Q: The target is a YscF-family type III secretion system protein from Succinatimonas, and the binder is an antibody Fv.

Target: MEISGSSFADMIKTGMDNMSEKAEQMKEKMANISSLDSTEDQQAALLEMQFEMGQYNAVMELTANLVKSLSESIKSISQKVS

Starting antibody: VH: QVQLQESGPGLVKPSETLSLTCTVSGGSISSGIYNWGWIRQPPGKGLEWIGSISKSGITNYNPSLKSRVTISVDTSKNQFSLKMNSMTAADTAVYYCARDRRRRKKDKSKSGYNYFAYWGQGTLVTVSS VL: QSALTQPPSVSGAPGQRVAISCTGSSANIPNIRYVHWYQQLPRTAPKLLIYGNDERPSGVPDRFSGSQSGTSASLVITGLQPEDEADYFCQSFDLLLFTEVFGTGTKVTVL

The predicted pose of the binder on its target:
């Protein structure tokens, strides 16, 4: 079973684009935390951002695995051509 | 027991802004670790997440709706609200508010997850001239 | 709008077993990790049935169970009862789309 390189590339690009957009949103949210009125509100916002960072890390892991799959597909094709 | 109740107009004209409020009772928005979400369901169809807000005002939105949605929270009134601009017939749906429960895995580097344990009864919003 | 894929309907006689699948936006990629299930009776709000793939909230009968394997999840109802006739939705966070998604919904009919 073989998945095309353009199909992997499209999925990798989608993941990277979405990570980039999310990272920018998280930076804006982090910049606004210090302006919250109470320490309790700041702590709650930081816990929310920690949860979002967990989601971001999961997307990074998925994207990295897609890159590895692409590398193995290229290696397999090269070996078969010989 | 936490209860949620949607309120707002049932009829909205095309191109106008929908404004809904969810009143929380039997519990406090400012306590706990919960987020507060809006979800809609076109008649006879499936569910679509609109967005959520934390007690401190941190929002997350469905990317397909983000450009026209604003969610806000007023902890002193124990309410959170939805505004959705530029309404069209495609926006006709039952709108639900819900409590968004966050879970994190203990001693793990993996991501957590969230689900909607308590829902309001829903309010039908019709977009018609 | 992307959605998790579910069969449109399943049916069974009282006492039988039915299963409902839930598949992410890419069947070849494990882009969902934790799946939650909701029951929706006619003209009512959805009710949480299963969370975190396989956890039952208090008050949900143990004839409802969930599992997740690879790129899909499953809700199983054993000992099917007439009151189980409802719509069932899955929900998860889609890692490729970076957003919450619900399933397309499954109508369970009790014969």

Where do they meet?

A: On a helical surface of the target. The heavy-chain loops cover a largely polar area including target Lys29, Asp41, Glu48 and Glu52, while the light-chain loops reach hydrophobic target Met11, Val59 and Leu62. Numbering is sequential along each chain. All structures and outcomes here come from computation, not experiment.

Q: Each round is compared with the parent, the best design so far. What does heavy-chain Gly112Asn/Tyr113Trp do?

A: It scores far below the parent. Both original CDR-H3 residues only graze target Phe51, and the variant has no reliable pose. The loop may need glycine's flexibility or lack room for tryptophan, but the contacts cannot say.

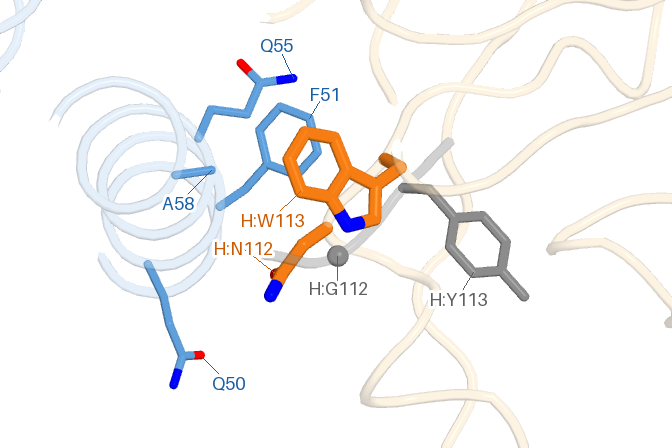
Heavy-chain Gly112Asn/Tyr113Trp near target Phe51 and Gln55, with old side chains gray, new ones orange and target residues blue. The close-ups each come from a single predicted structure, whose polar contacts are dashed; only those that persist from model to model count as bonds in the text.

Q: What about heavy-chain Asn35Tyr with light-chain Phe93Tyr?

A: Predicted affinity decreases. Heavy-chain Asn35 hydrogen-bonds to target Glu48; tyrosine instead lies against it and bonds to Glu52. Light-chain position 93 keeps its contact with target Gln55. CDR-H2 gains hydrogen bonds to target Glu48 but loses packing on Asp41, Ala44 and Ala45, so the larger residue may displace that loop.

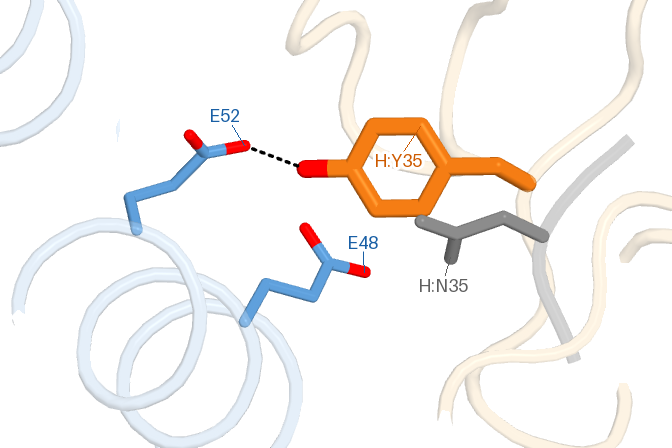
Heavy-chain Asn35Tyr with target Glu48 and Glu52.

Q: And heavy-chain Ser54Gly/Asp100Gly?

A: This scores above the parent and replaces it. Neither position touches the target steadily, before or after. Heavy-chain Ile33 now packs against target Ala44 and heavy-chain Ile58 against target Met49, although heavy-chain Asn35 loses its hydrogen bond. The effect looks indirect, perhaps through loop shape or the removal of a negative charge near an acidic surface.

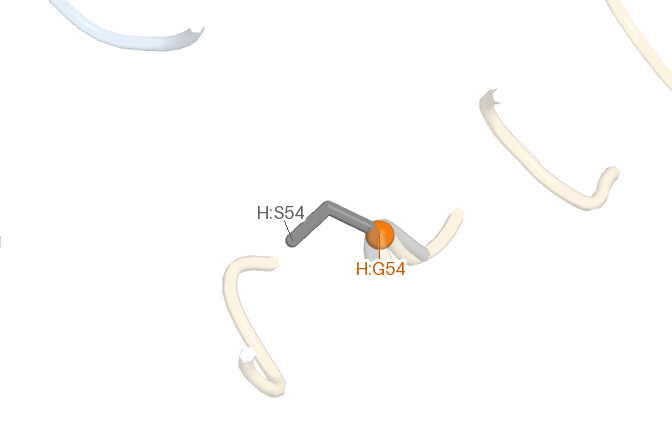
Heavy-chain Ser54Gly, with no target residue close enough to draw.

Q: How does heavy-chain Arg104Val/Ser111Lys fare?

A: Below the parent. The lysine turns a marginal contact into a salt bridge with target Glu61, while valine gives up arginine's faint touch on target Gln50. Heavy-chain Arg102 and Asn60 lose their bonds to target Glu48, which may outweigh the new charge pair.

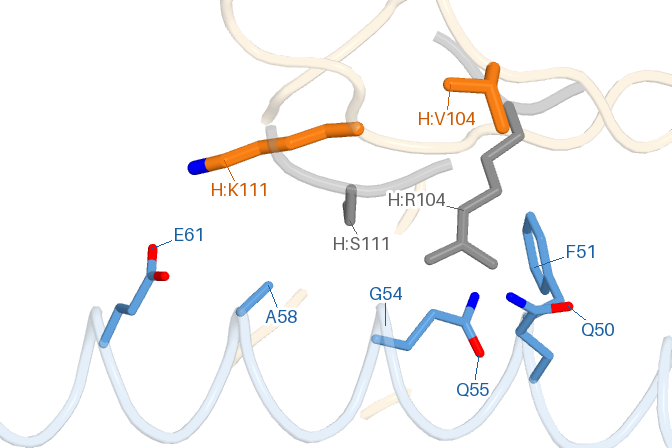
Heavy-chain Arg104Val/Ser111Lys near target Gln50, Phe51 and Glu61.

Q: What follows from heavy-chain Ser109Trp with light-chain Leu95Arg?

A: A large decrease in predicted affinity, with no dependable pose. The serine only brushes target Glu61, but the leucine sits against target Ala58, Val59 and Leu62. Placing a charge on that hydrophobic patch is a plausible cause, though the tryptophan could contribute.

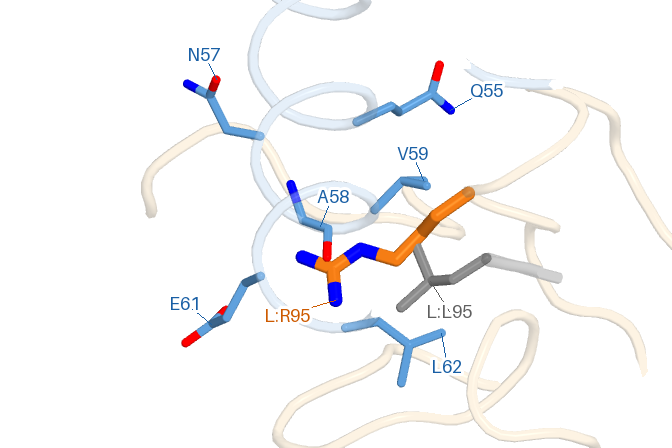
Light-chain Leu95Arg laid onto the parent's pose, beside target Ala58, Val59 and Leu62.

Q: And heavy-chain Ser109Lys with light-chain Pro30Leu?

A: The pair scores below the parent. Like serine, the lysine hardly reaches target Glu61, and leucine meets target Leu62 as proline does. Light-chain Asn28 loses target Ile3, and light-chain Leu96 trades target Thr14 for Leu62. Proline's rigidity may help position these loops.

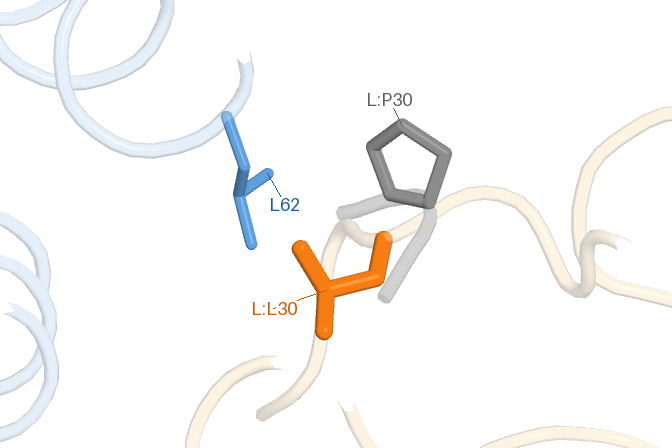
Light-chain Pro30Leu against target Leu62.

Q: What happens with light-chain Leu97Phe/Phe98Asn?

A: Predicted affinity increases, and both changes carry forward. In CDR-L3, Leu97 only skims target Asn18, whereas Phe97 rests on target Thr14. Asn98 exchanges phenylalanine's broad packing, including target Met19, Tyr56 and Val59, for a hydrogen bond to target Lys22. The pose shifts: heavy-chain Lys55 gains a salt bridge to target Asp41, and the CDR-H2 backbone bonds to target Glu48. The benefit may come from this reseating.

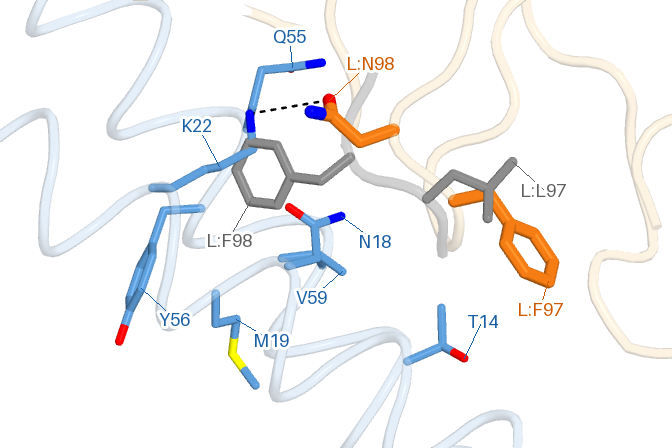
Light-chain Leu97Phe/Phe98Asn with target Thr14, Asn18 and Lys22.

Q: What about heavy-chain Lys55Arg/Ile58Phe?

A: It scores above the parent and takes its place. Arginine preserves lysine's salt bridge to target Asp41 and its other main contacts. Phenylalanine retains isoleucine's contacts with target Gln25, Lys29, Met49 and Glu52, adding Met26 and Glu48. The ring probably covers the methionines and the charged residues' carbon chains more fully, though neither change is tested alone.

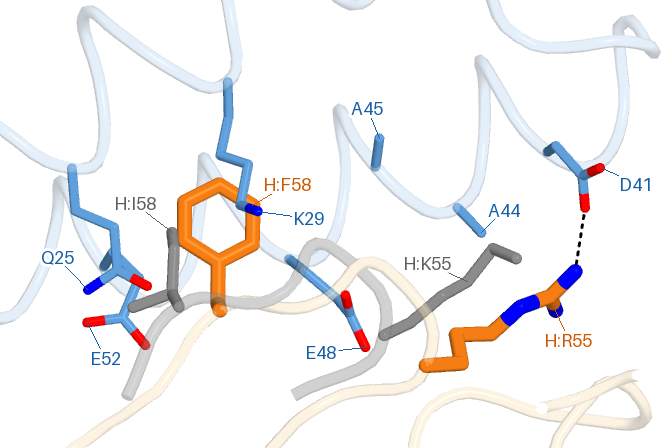
Heavy-chain Lys55Arg/Ile58Phe with target Gln25, Lys29, Asp41 and Glu48.

Q: And heavy-chain Gly54Val/Phe58Gly?

A: Predicted affinity decreases. Valine presses on target Glu48, which glycine only grazes, but Gly58 keeps none of the ring's packing. Neighbouring backbone hydrogen bonds to target Glu48 and Gln25 also disappear. Removing the ring seems the likelier cost.

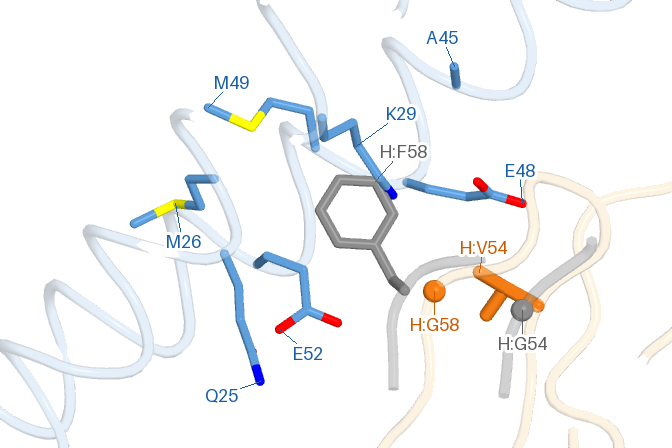
Heavy-chain Gly54Val/Phe58Gly near target Met26, Glu48 and Met49.

Q: How does heavy-chain Ser56Tyr with light-chain Leu95Val compare?

A: It scores below the parent. Serine hydrogen-bonds to the target's Ala45 backbone and Glu48; tyrosine gives up those side-chain bonds, reaching target Leu36 and bonding to Asp41. Valine keeps leucine's hydrophobic partners but loses the backbone bond to target Asn18. Heavy-chain Arg102 also loses its salt bridge to target Glu52. The wider contact apparently fails to repay these polar losses.

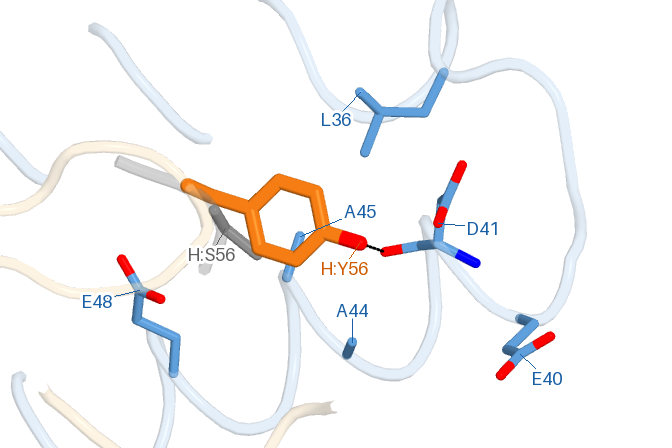
Heavy-chain Ser56Tyr with target Leu36, Asp41, Ala45 and Glu48.

Q: And heavy-chain Ser56His with light-chain Asn28Trp?

A: Here predicted affinity decreases. Tryptophan reaches target Phe8, where asparagine has no steady partner. Histidine lies on target Ala44 and Ala45 without serine's hydrogen bonds, and heavy-chain Phe58 slides from target Gln25 and Met26 toward Asn32 and Ile33. Both ring substitutions suggest that heavy-chain position 56 suits a small hydroxyl side chain.

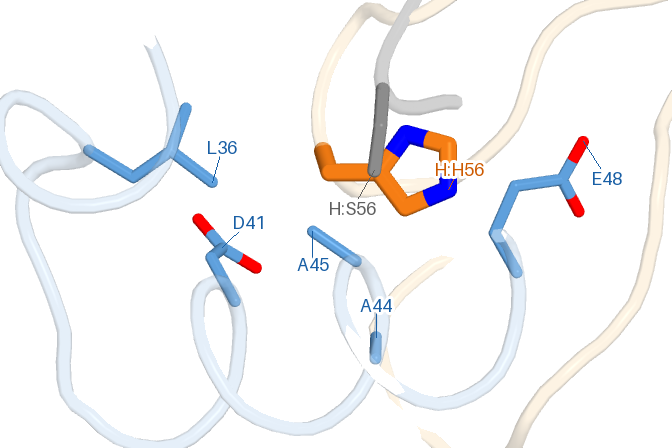
Heavy-chain Ser56His near target Ala44, Ala45 and Glu48.

Q: What does heavy-chain Arg55Leu/Arg104Ser do?

A: The variant scores below the parent. Leucine still packs on target Ala44 but cannot form arginine's salt bridge to Asp41, and serine loses arginine's contact with target Phe51. Heavy-chain Lys110 also parts from target Glu61. Shedding positive charge probably hurts on this acidic face.

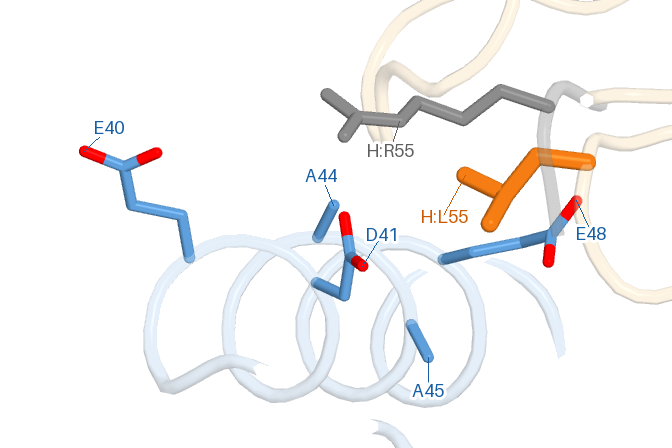
Heavy-chain Arg55Leu with target Asp41, Ala44 and Glu48.

Q: And heavy-chain Phe58His/Arg104Glu?

A: Predicted affinity decreases sharply. Of phenylalanine's partners, histidine keeps only target Lys29, and glutamate loses arginine's contact with target Phe51. CDR-H2 backbone bonds to target Glu48 and Gln25 vanish too. A more polar ring beside methionines and a charge reversal near glutamates could both be costly.

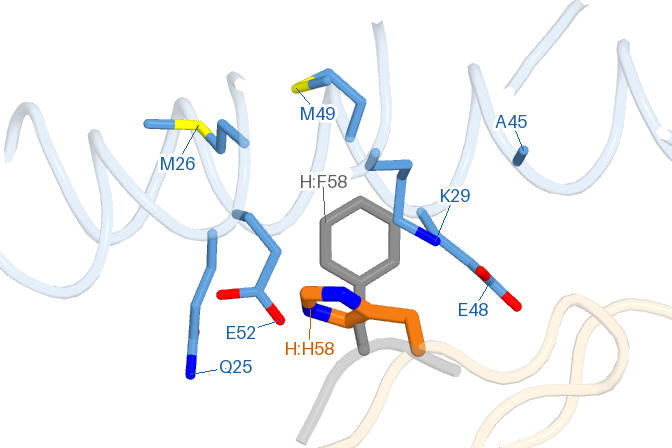
Heavy-chain Phe58His near target Met26, Lys29 and Met49.

Q: What about light-chain Leu96Val/Phe97Leu?

A: This scores below the parent. Valine holds target Met11 and Thr14 but falls short of Leu62, while leucine only skims the Thr14 that phenylalanine rests on. Light-chain Leu95 loses its backbone bond to target Asn18. The smaller side chains seem to underfill this area.

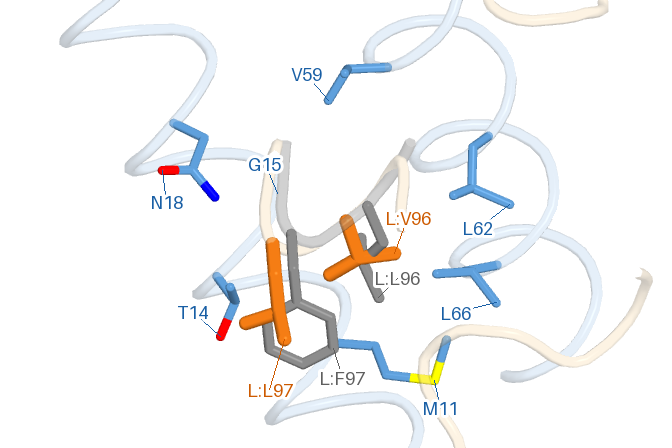
Light-chain Leu96Val/Phe97Leu with target Met11, Thr14 and Leu62.

Q: How does heavy-chain Arg102Tyr/Ser111Glu turn out?

A: With a decrease in predicted affinity. Tyrosine keeps arginine's packing on target Phe51 but not its salt bridge to Glu52, and heavy-chain Arg104 loses that ring. Glutamate, like serine, scarcely meets target Gln55 and Ala58. Making CDR-H3 less positive may be the problem.

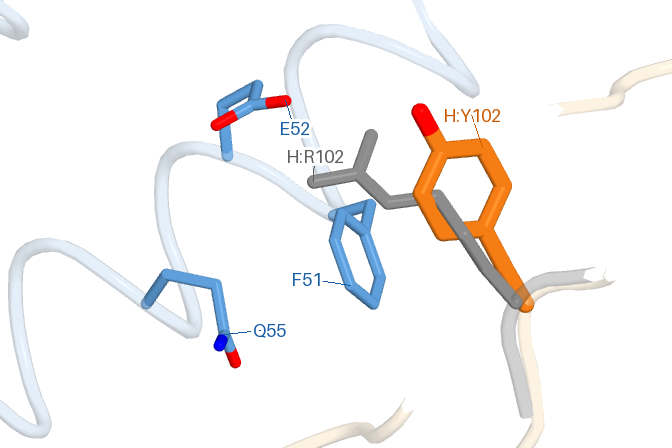
Heavy-chain Arg102Tyr with target Phe51 and Glu52.

Q: And heavy-chain Tyr34Phe/Gly54Ser?

A: It scores about level with the parent, which stays. Phenylalanine loses tyrosine's faint contact with target Glu48, while serine turns glycine's into a hydrogen bond. Heavy-chain Lys110 loses its salt bridge to target Glu61. These effects may cancel, and glycine at position 54 looks dispensable.

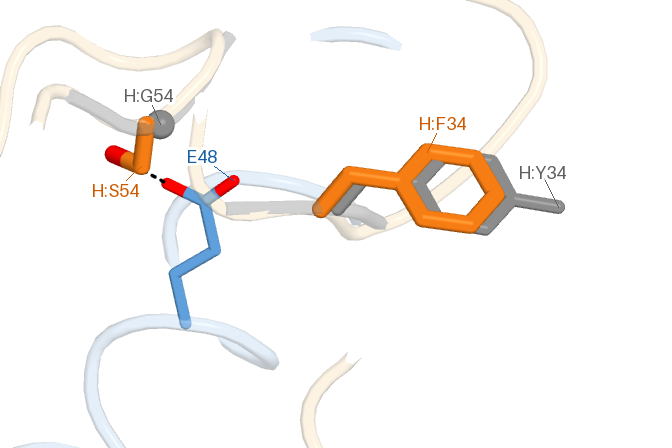
Heavy-chain Tyr34Phe/Gly54Ser beside target Glu48.

Q: Which design is best overall?

A: The one carrying heavy-chain Ser54Gly/Lys55Arg/Ile58Phe/Asp100Gly and light-chain Leu97Phe/Phe98Asn. It scores far above the start, with a confidently predicted interface.

Final antibody: VH: QVQLQESGPGLVKPSETLSLTCTVSGGSISSGIYNWGWIRQPPGKGLEWIGSIGRSGFTNYNPSLKSRVTISVDTSKNQFSLKMNSMTAADTAVYYCARGRRRRKKDKSKSGYNYFAYWGQGTLVTVSS VL: QSALTQPPSVSGAPGQRVAISCTGSSANIPNIRYVHWYQQLPRTAPKLLIYGNDERPSGVPDRFSGSQSGTSASLVITGLQPEDEADYFCQSFDLLFNTEVFGTGTKVTVL

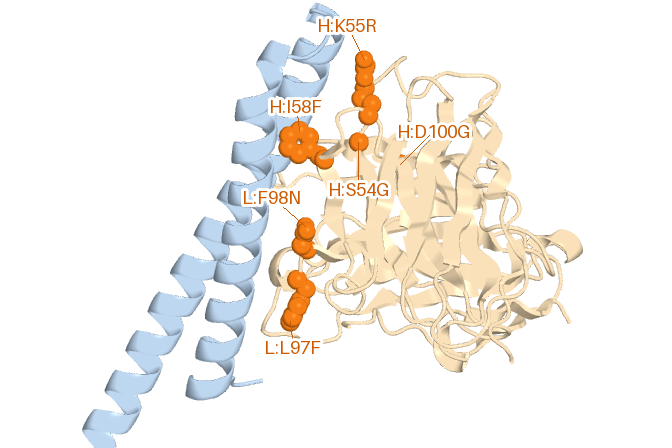
The final complex, with the target pale blue, the antibody pale orange and side chains that differ from the start as orange spheres.

Q: What does this target want from a binder?

A: Changes come in pairs, so individual preferences are inferences. In CDR-H2, the predictions favor a positive side chain at heavy-chain 55 for target Asp41, a small hydroxyl at 56 for Ala45 and Glu48, and a hydrophobic ring at 58 against Met26 and Met49. They favor a basic CDR-H3, with heavy-chain Arg102 and Arg104 on target Phe51 and salt bridges to Glu52 and Glu61.

For the light-chain CDR-L3, they favor leucines at 95 and 96 over target Met11, Val59 and Leu62, phenylalanine at 97 on Thr14, and asparagine at 98 bonding to Lys22.

They disfavor charge on the hydrophobic patch, acidic replacements in CDR-H3, shrinking the main packing residues, and bulk at heavy-chain 35, 56 or 112 and 113. A new contact seldom pays in these models when it costs established ones.